The target is a DUF6471 domain-containing protein from Betaproteobacteria, and the sequence used may be a single domain of it. The binding site runs from a helix bearing E29, A32, R33 and Q34, through the L35–S37 loop, to a charged helix bearing E40, K43, R44 and R47. The binder is a 122-residue nanobody. All structures and binding effects described here are predictions, and none has been measured.

Target sequence: MSETPLERATSPVEPYGSWEEAAKELIVEEMARQLLSYKELSKRLERLGIDESPDQINRKVNRKRFSSAFLLACLAAMDVKSVRIK

Starting nanobody: QVQLQESGGGSVQAGGSLKLSCAASGRDASDINMGWFRQAPGQDREFVATIMWDGKTVYADSVKGRFTISRDNAKNTGYLQMNSLKPEDTAVYYCAARPVDSDSLSYDGGYWGQGTQVTVSS

Predicted complex (target, then binder):
Amino acid sequence: MSETPLERATSPVEPYGSWEEAAKELIVEEMARQLLSYKELSKRLERLGIDESPDQINRKVNRKRFSSAFLLACLAAMDVKSVRIK
Amino acid sequence: QVQLQESGGGSVQAGGSLKLSCAASGRDASDINMGWFRQAPGQDREFVATIMWDGKTVYADSVKGRFTISRDNAKNTGYLQMNSLKPEDTAVYYCAARPVDSDSLSYDGGYWGQGTQVTVSS
């Protein structure tokens, strides 16, 4: 039985890498549009019942591997009604 | 409290350049996020560019590659260099600032200048 090597398209090493960067940018760019600091975002999240310190928010955003719930809460805290996925 | 005074507006033909200045007082520029916004007649105020306290810059897509925001902390002044101007850049340009230690939940934590007119004719 001969084994002919199958040529497979290589999978991306990090298939979500560019999407993780895009998710971070949704938060950071909206903060920039409103001139917000992490301290102010922390206070807004507190109003939604979410206890995230400025340092915790900063670490999560910079690691880029935060939950979708965290992303949605941050956007809601900044009064974002919709985002475009493009 | 932060007070902001814009300058450098004026009229220019398409393709030209202008440099806007925003002099801040009341707080050091290193303790504030500074941004530029613009409003054309009959339109909502739109974001143009921000320079954050740590030097990170963010631009609206419509101005990327043409506009450059910068800051001189010694002069407590922010700048917006506007190159390759187009008629659609015509607007009143507002400087805005928000202290990084603000914990306000409203726009009262932000400060605005009175605006400077930029007119770009074809």

Numbering is sequential along each chain, with no antibody scheme applied. Initially, nanobody N33 and T50 hydrogen-bond to the backbone of target L35 and A32, respectively, while F37, F47 and V58 cover the first helix. In CDR3, R98 forms a salt bridge with target E40, the V100 backbone bonds to S37, S102 bonds to E40, and L105 rests on R47. Each step edits the nanobody and is compared with the parent, the best design so far.

Step 1, D103I, replaces a CDR3 aspartate with no stable target contact. The variant scores below the parent and cannot be placed reliably on the target. The aspartate may suit the nearby basic residues, or support its own loop, better than a hydrophobic group does.

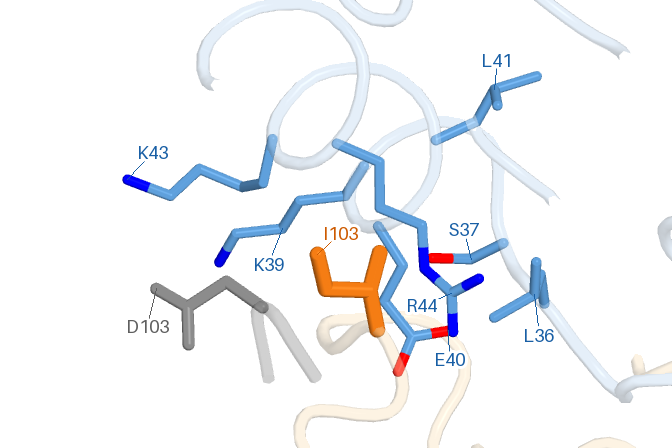
D103I is overlaid on the parent's pose near target E40, K43 and R44, with the old side chain gray, the new one orange and target residues blue. Only one of the repeated predictions is pictured each time, with dashes for its possible hydrogen bonds; the text counts only contacts that most of the models share.

Step 2, G110N, adds a side chain at a CDR3 position that makes no consistent contact with the target. It is predicted to improve binding greatly and is carried forward. N110 only grazes target Q34 and L35, too little to explain the gain. Replacing a flexible glycine may help organize the loop.

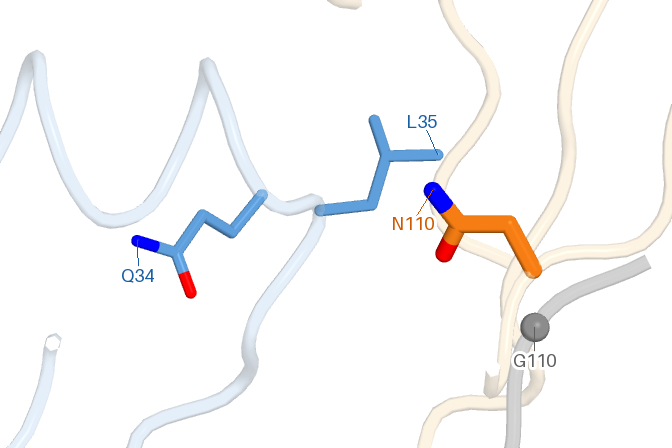
G110N is shown with target Q34 and L35.

Step 3, A96Y/Y107Q, alters two CDR3 residues: A96 brushes target L35, and Y107 lies against R44 and D79. The pair ranks far worse, with no dependable binding pose. Crowding at 96 and loss of the aromatic surface at 107 are both plausible causes.

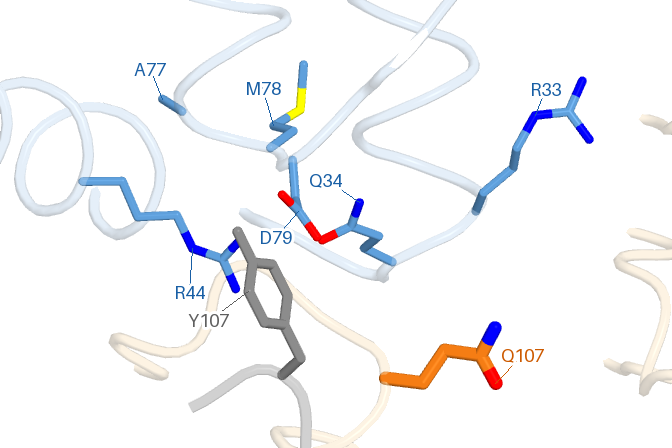
Y107Q is overlaid on the parent's pose near target R44 and D79.

Step 4 is T50V/V100I. In CDR2, T50 contacts target A32 and L35 and bonds to the A32 backbone, while V100 lightly touches S37 and K39. The calculation disfavors the pair. V50 keeps the nonpolar contacts but lacks the hydroxyl for the hydrogen bond, and I100 only skims S37. The lost bond is a likely cost, although the edits are not separated.

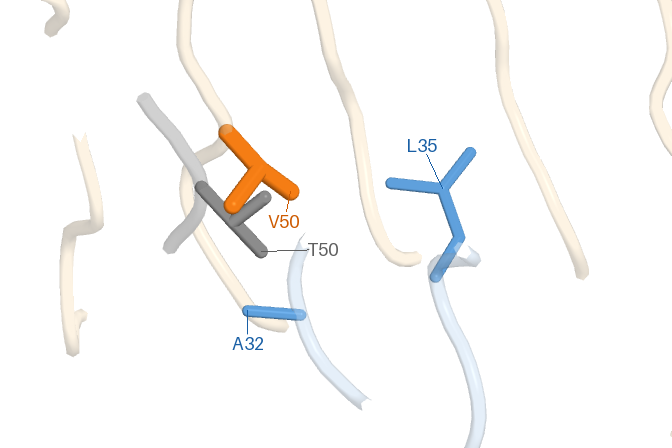
T50V is shown with target A32 and L35.

Step 5, N110M, replaces the asparagine at the edge of target Q34 and L35. It scores below the parent. Methionine sits more fully against both residues, nanobody V58 gains contact with target V28, and R98 bonds to the Q34 backbone. The added contact brings no benefit, suggesting that a compact polar residue suits this position better.

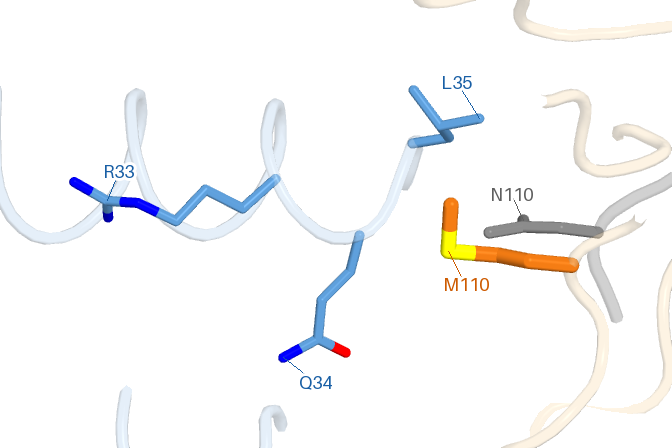
N110M is shown with target R33, Q34 and L35.

Step 6, L105I, changes the CDR3 leucine lying across target K43, R44 and R47. The ranking is essentially unchanged, and the parent is retained. Isoleucine keeps these contacts and adds a backbone hydrogen bond to R44. Either isomer can probably cover the aliphatic portions of these long basic side chains.

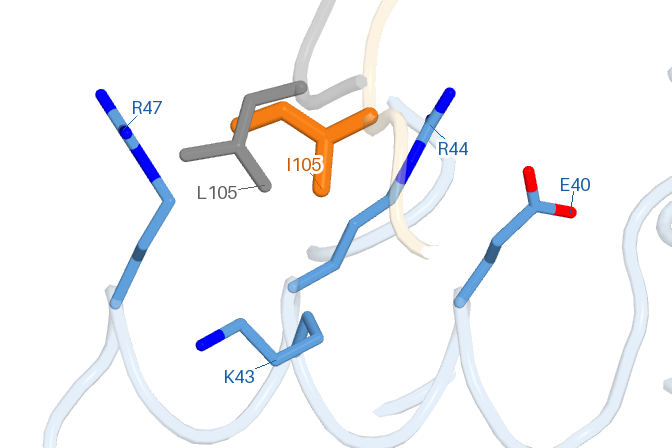
L105I is shown with target K43, R44 and R47.

Step 7, S104A/L105F, changes the same leucine along with a serine in marginal contact with target E40. The variant scores level with the parent and is not adopted. A104 stays at the fringe of E40, while F105 contacts only R47. This patch appears to accept different hydrophobic shapes.

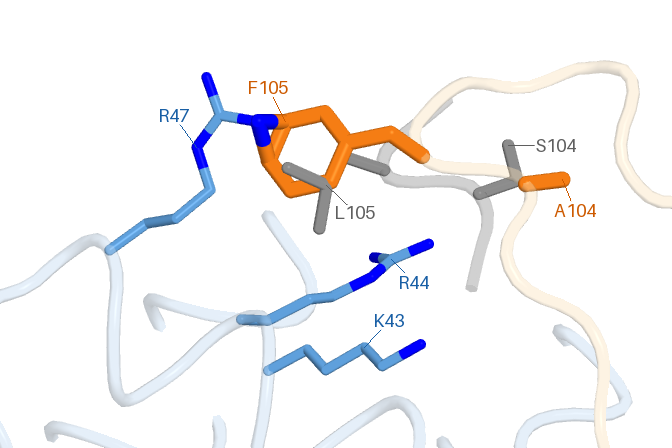
S104A/L105F is shown with target K43, R44 and R47.

Step 8, M34L/G35Y, edits adjacent CDR1 residues that each brush target L35. Predicted binding is severely impaired, and no reliable complex emerges. A tyrosine may not fit in the space around the glycine, but this step alone cannot assign the cause.

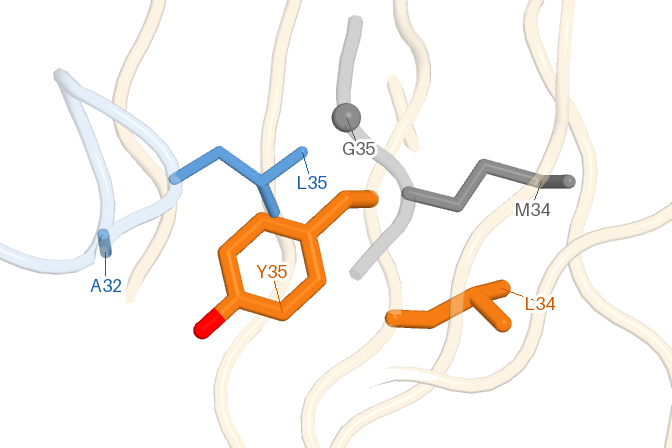
M34L/G35Y is shown with target A32 and L35.

Step 9 is K56W/S102E. In CDR2, K56 rests against target V28, and in CDR3, S102 hydrogen-bonds to E40. The pair ranks worse. The binder shifts, neither new residue holds a contact, and nanobody R98 loses its salt bridge to E40. Repulsion between E102 and target E40 could contribute, as could the bulk of tryptophan.

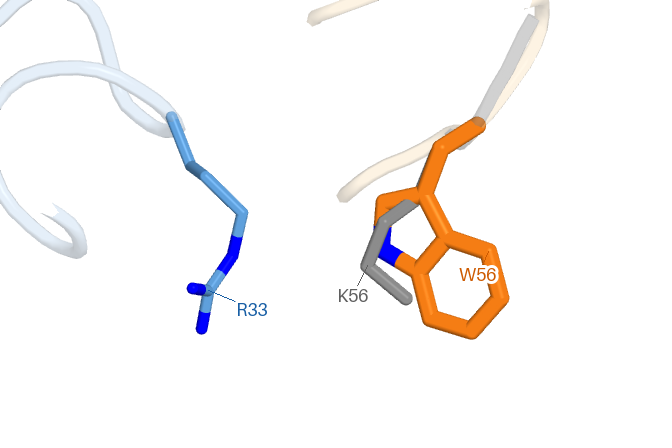
K56W is shown near target R33, with the parent overlaid on the new pose.

Step 10, W53Y, exchanges a CDR2 aromatic residue that has no persistent target contact. The calculation favors it, and it joins G110N in the parent. Y53 also makes no lasting contact, and nanobody D103 loses its contact with target K43. The contacts do not explain the gain.

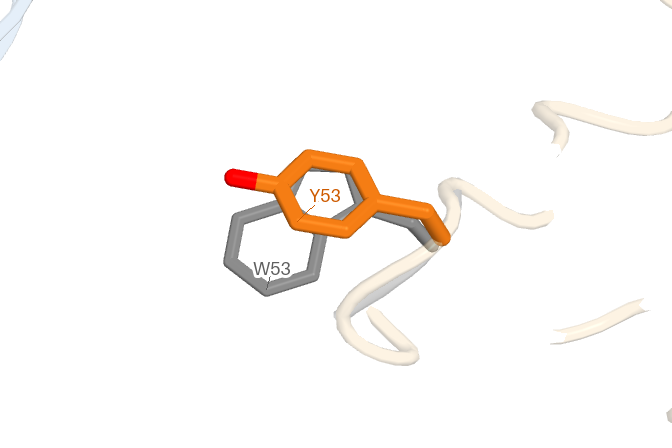
W53Y is shown with no target residue close enough to draw.

Step 11 is A97I/R98L in CDR3. A97 grazes target L35, while R98 lies along L35 and L36 and pairs with E40, close to the like charge of R44. The variant scores far below the parent. I97 still grazes L35 and L98 contacts L35–S37, but the salt bridge is gone and the pose moves. Nanobody F37 and M52 gain contacts, whereas N33 loses its hold on target L35 and F47 leaves A32. Extra nonpolar contact seems a poor substitute for the polar anchors.

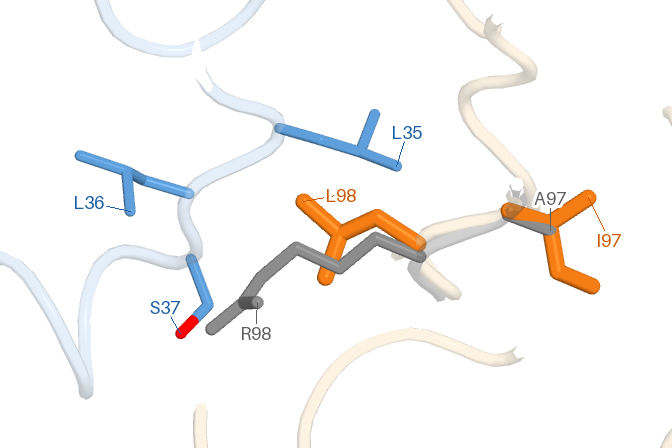
A97I/R98L is shown with target L35, L36 and S37, with the parent overlaid on the new pose.

Step 12, M52E, replaces a CDR2 methionine in light contact with target L36 and S37. It is strongly disfavored, and the binder's position becomes uncertain. A carboxylate beside this uncharged loop may shed water without finding a compensating partner.

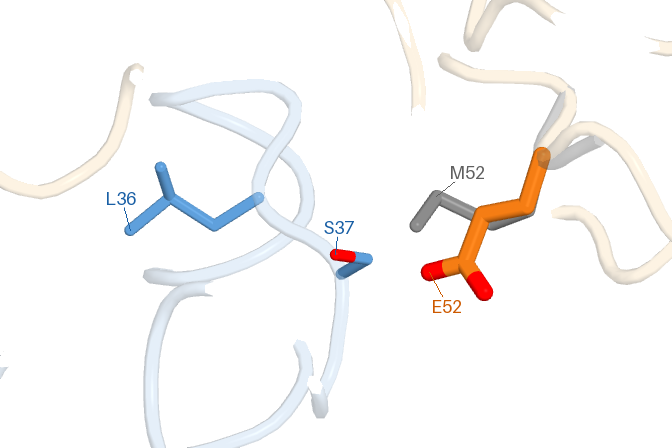
M52E is overlaid on the parent's pose near target L36 and S37.

Step 13, S104I, changes the serine at the margin of target E40. It is predicted to impair binding. Isoleucine finds no stable contact. Since alanine was tolerated alongside L105F, small size may matter more here than the hydroxyl.

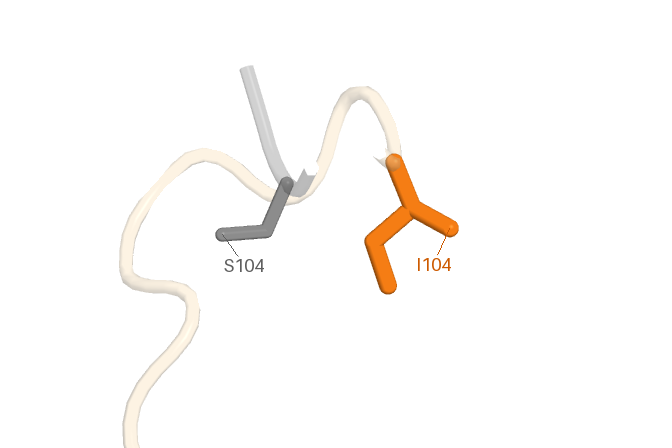
S104I is shown with the parent overlaid on the new pose and no target residue close enough to draw.

Step 14 is M34L/V100A. M34 brushes target L35, and V100 bonds to S37 through its backbone. The pair ranks better, and both edits are carried forward. Both interactions persist, and nanobody N33 gains a hydrogen bond to target S37. A smaller residue at 100 may let the loop settle closer, though neither edit can be credited alone. Tolerance of L34 here points to G35Y as the likelier problem in step 8.

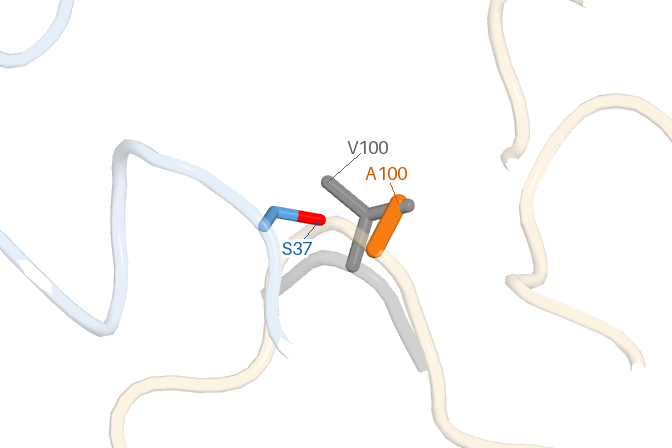
V100A is shown with target S37.

Step 15, G35T/Y53F, changes residues that lightly touch target L35 and S37, respectively. It scores far below the parent and yields no trustworthy pose. Both variants that add a side chain at 35 fare badly, consistent with tight space there, although loss of the Y53 hydroxyl may also matter.

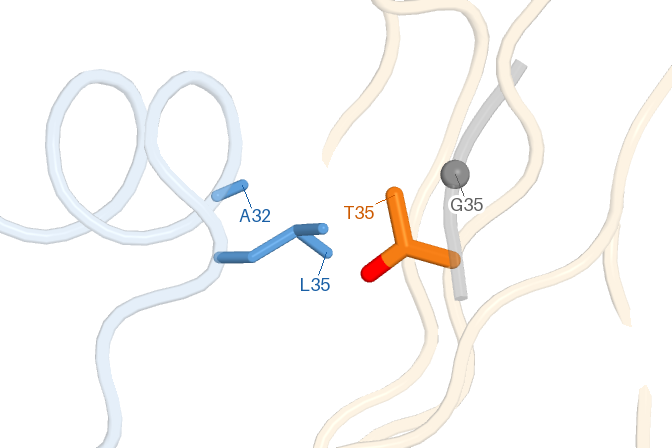
G35T is shown with target A32 and L35.

Step 16, R98K, keeps the positive charge on the residue that contacts target L35 and L36 and pairs with E40. The calculation strongly disfavors it. Lysine touches L35 and bonds to the Q34 backbone, but loses E40 and L36 while remaining near R44. Nanobody N33 also loses its bond to S37, and V58 leaves E29. The reach and hydrogen-bonding geometry of arginine appear to matter beyond its charge.

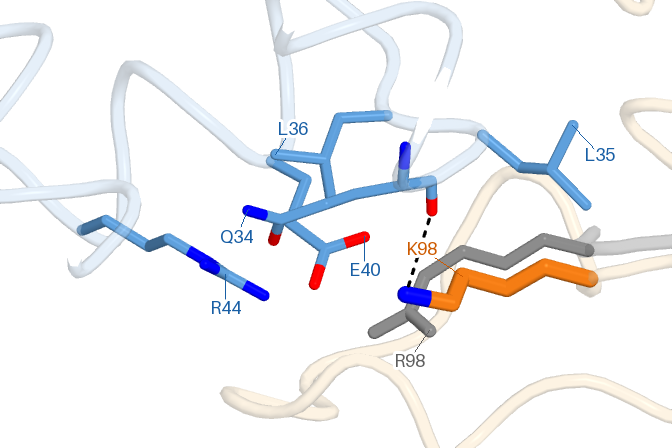
R98K is shown with target Q34, L35, L36, E40 and R44.

Step 17, R98M/S104R, replaces the same arginine and the serine bordering target E40. The variant ranks far worse and has no well-defined pose. Methionine cannot form the salt bridge, and an arginine at 104 apparently does not compensate.

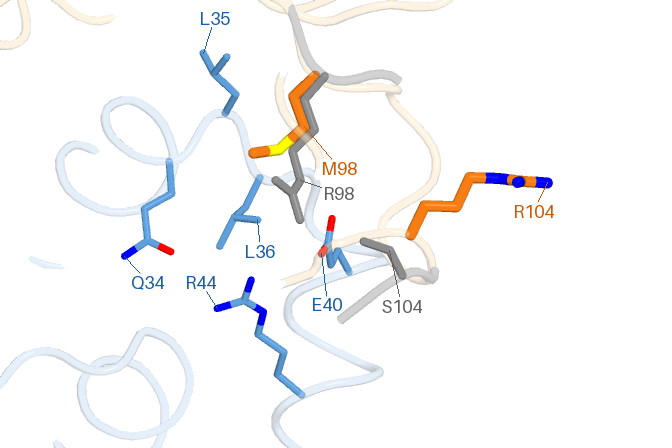
R98M/S104R is overlaid on the parent's pose near target L35, E40 and R44.

Step 18, S106P, changes a CDR3 serine that skims target E40 and R44. A large loss of binding is predicted. Proline holds no contact, and although nanobody N110 moves against target L35, L105 leaves R47 and the N33 bond to S37 disappears. Proline's restricted backbone probably distorts the loop.

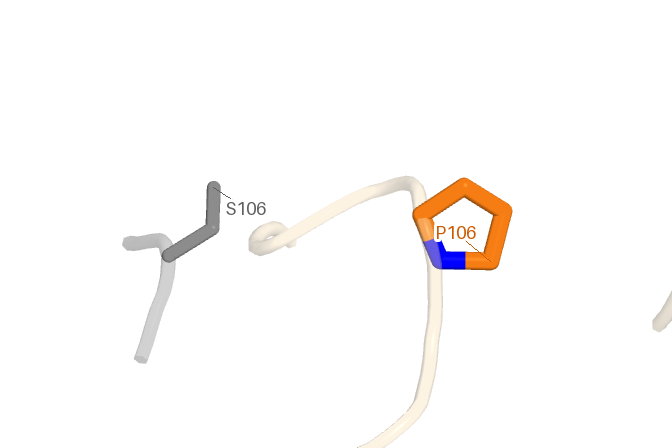
S106P is shown with the parent overlaid on the new pose and no target residue close enough to draw.

Step 19, N110L, again replaces the asparagine bordering target Q34 and L35. It scores far below the parent. Leucine rests on L35, but nanobody R98 trades its E40 salt bridge for a bond to the Q34 backbone, and N33 loses S37. As with methionine, a larger hydrophobic residue here seems to redirect R98.

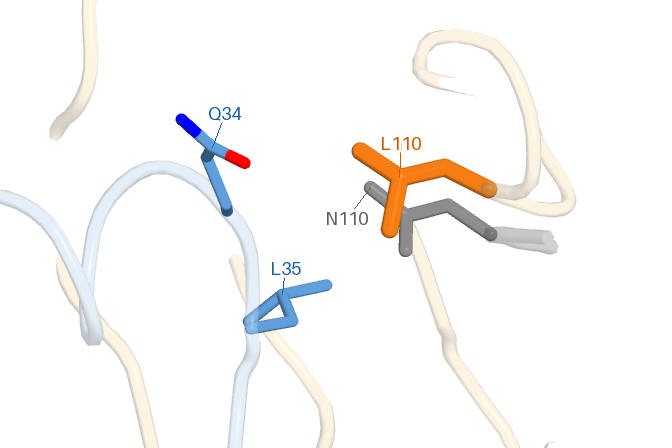
N110L is shown with target Q34 and L35.

The best design is the step 14 variant, carrying M34L/W53Y/V100A/G110N. It ranks far better than the start, and its predicted interface is moderately confident.

Final nanobody: QVQLQESGGGSVQAGGSLKLSCAASGRDASDINLGWFRQAPGQDREFVATIMYDGKTVYADSVKGRFTISRDNAKNTGYLQMNSLKPEDTAVYYCAARPADSDSLSYDGNYWGQGTQVTVSS

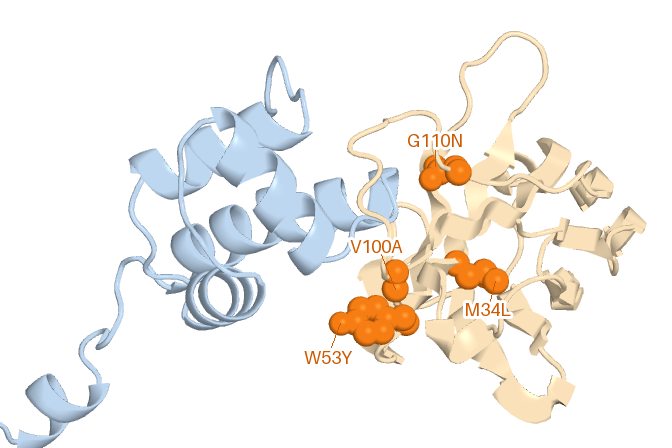
The final complex is shown with the target pale blue, the binder pale orange and side chains that differ from the start as orange spheres.

The predictions favor a binder that surrounds target A32–S37 with hydrogen bonds and nonpolar contact while pairing with E40. Nanobody R98 supplies that salt bridge, and even lysine is a poor replacement. N33 bonds to the L35 backbone and S37, T50 to the A32 backbone, and the backbone of A100 to S37. On one flank, nanobody F47 and V58 cover the first helix, where K64 pairs with target E29 despite the nearby like charge of D61. On the other, a hydrophobic residue at 105 rests on the basic helix.

Around these anchors, the calculation prefers asparagine at 110, tyrosine over tryptophan at 53, leucine at 34 together with alanine at 100, and a small residue at 104. It disfavors large hydrophobic residues at 110, isoleucine at 103, glutamate at 52 and proline at 106. Paired edits also caution against enlarging G35 or A96 and against replacing T50, S102 or Y107. Added hydrophobic contact is not predicted to help when it displaces the polar interactions with target L35, S37 and E40.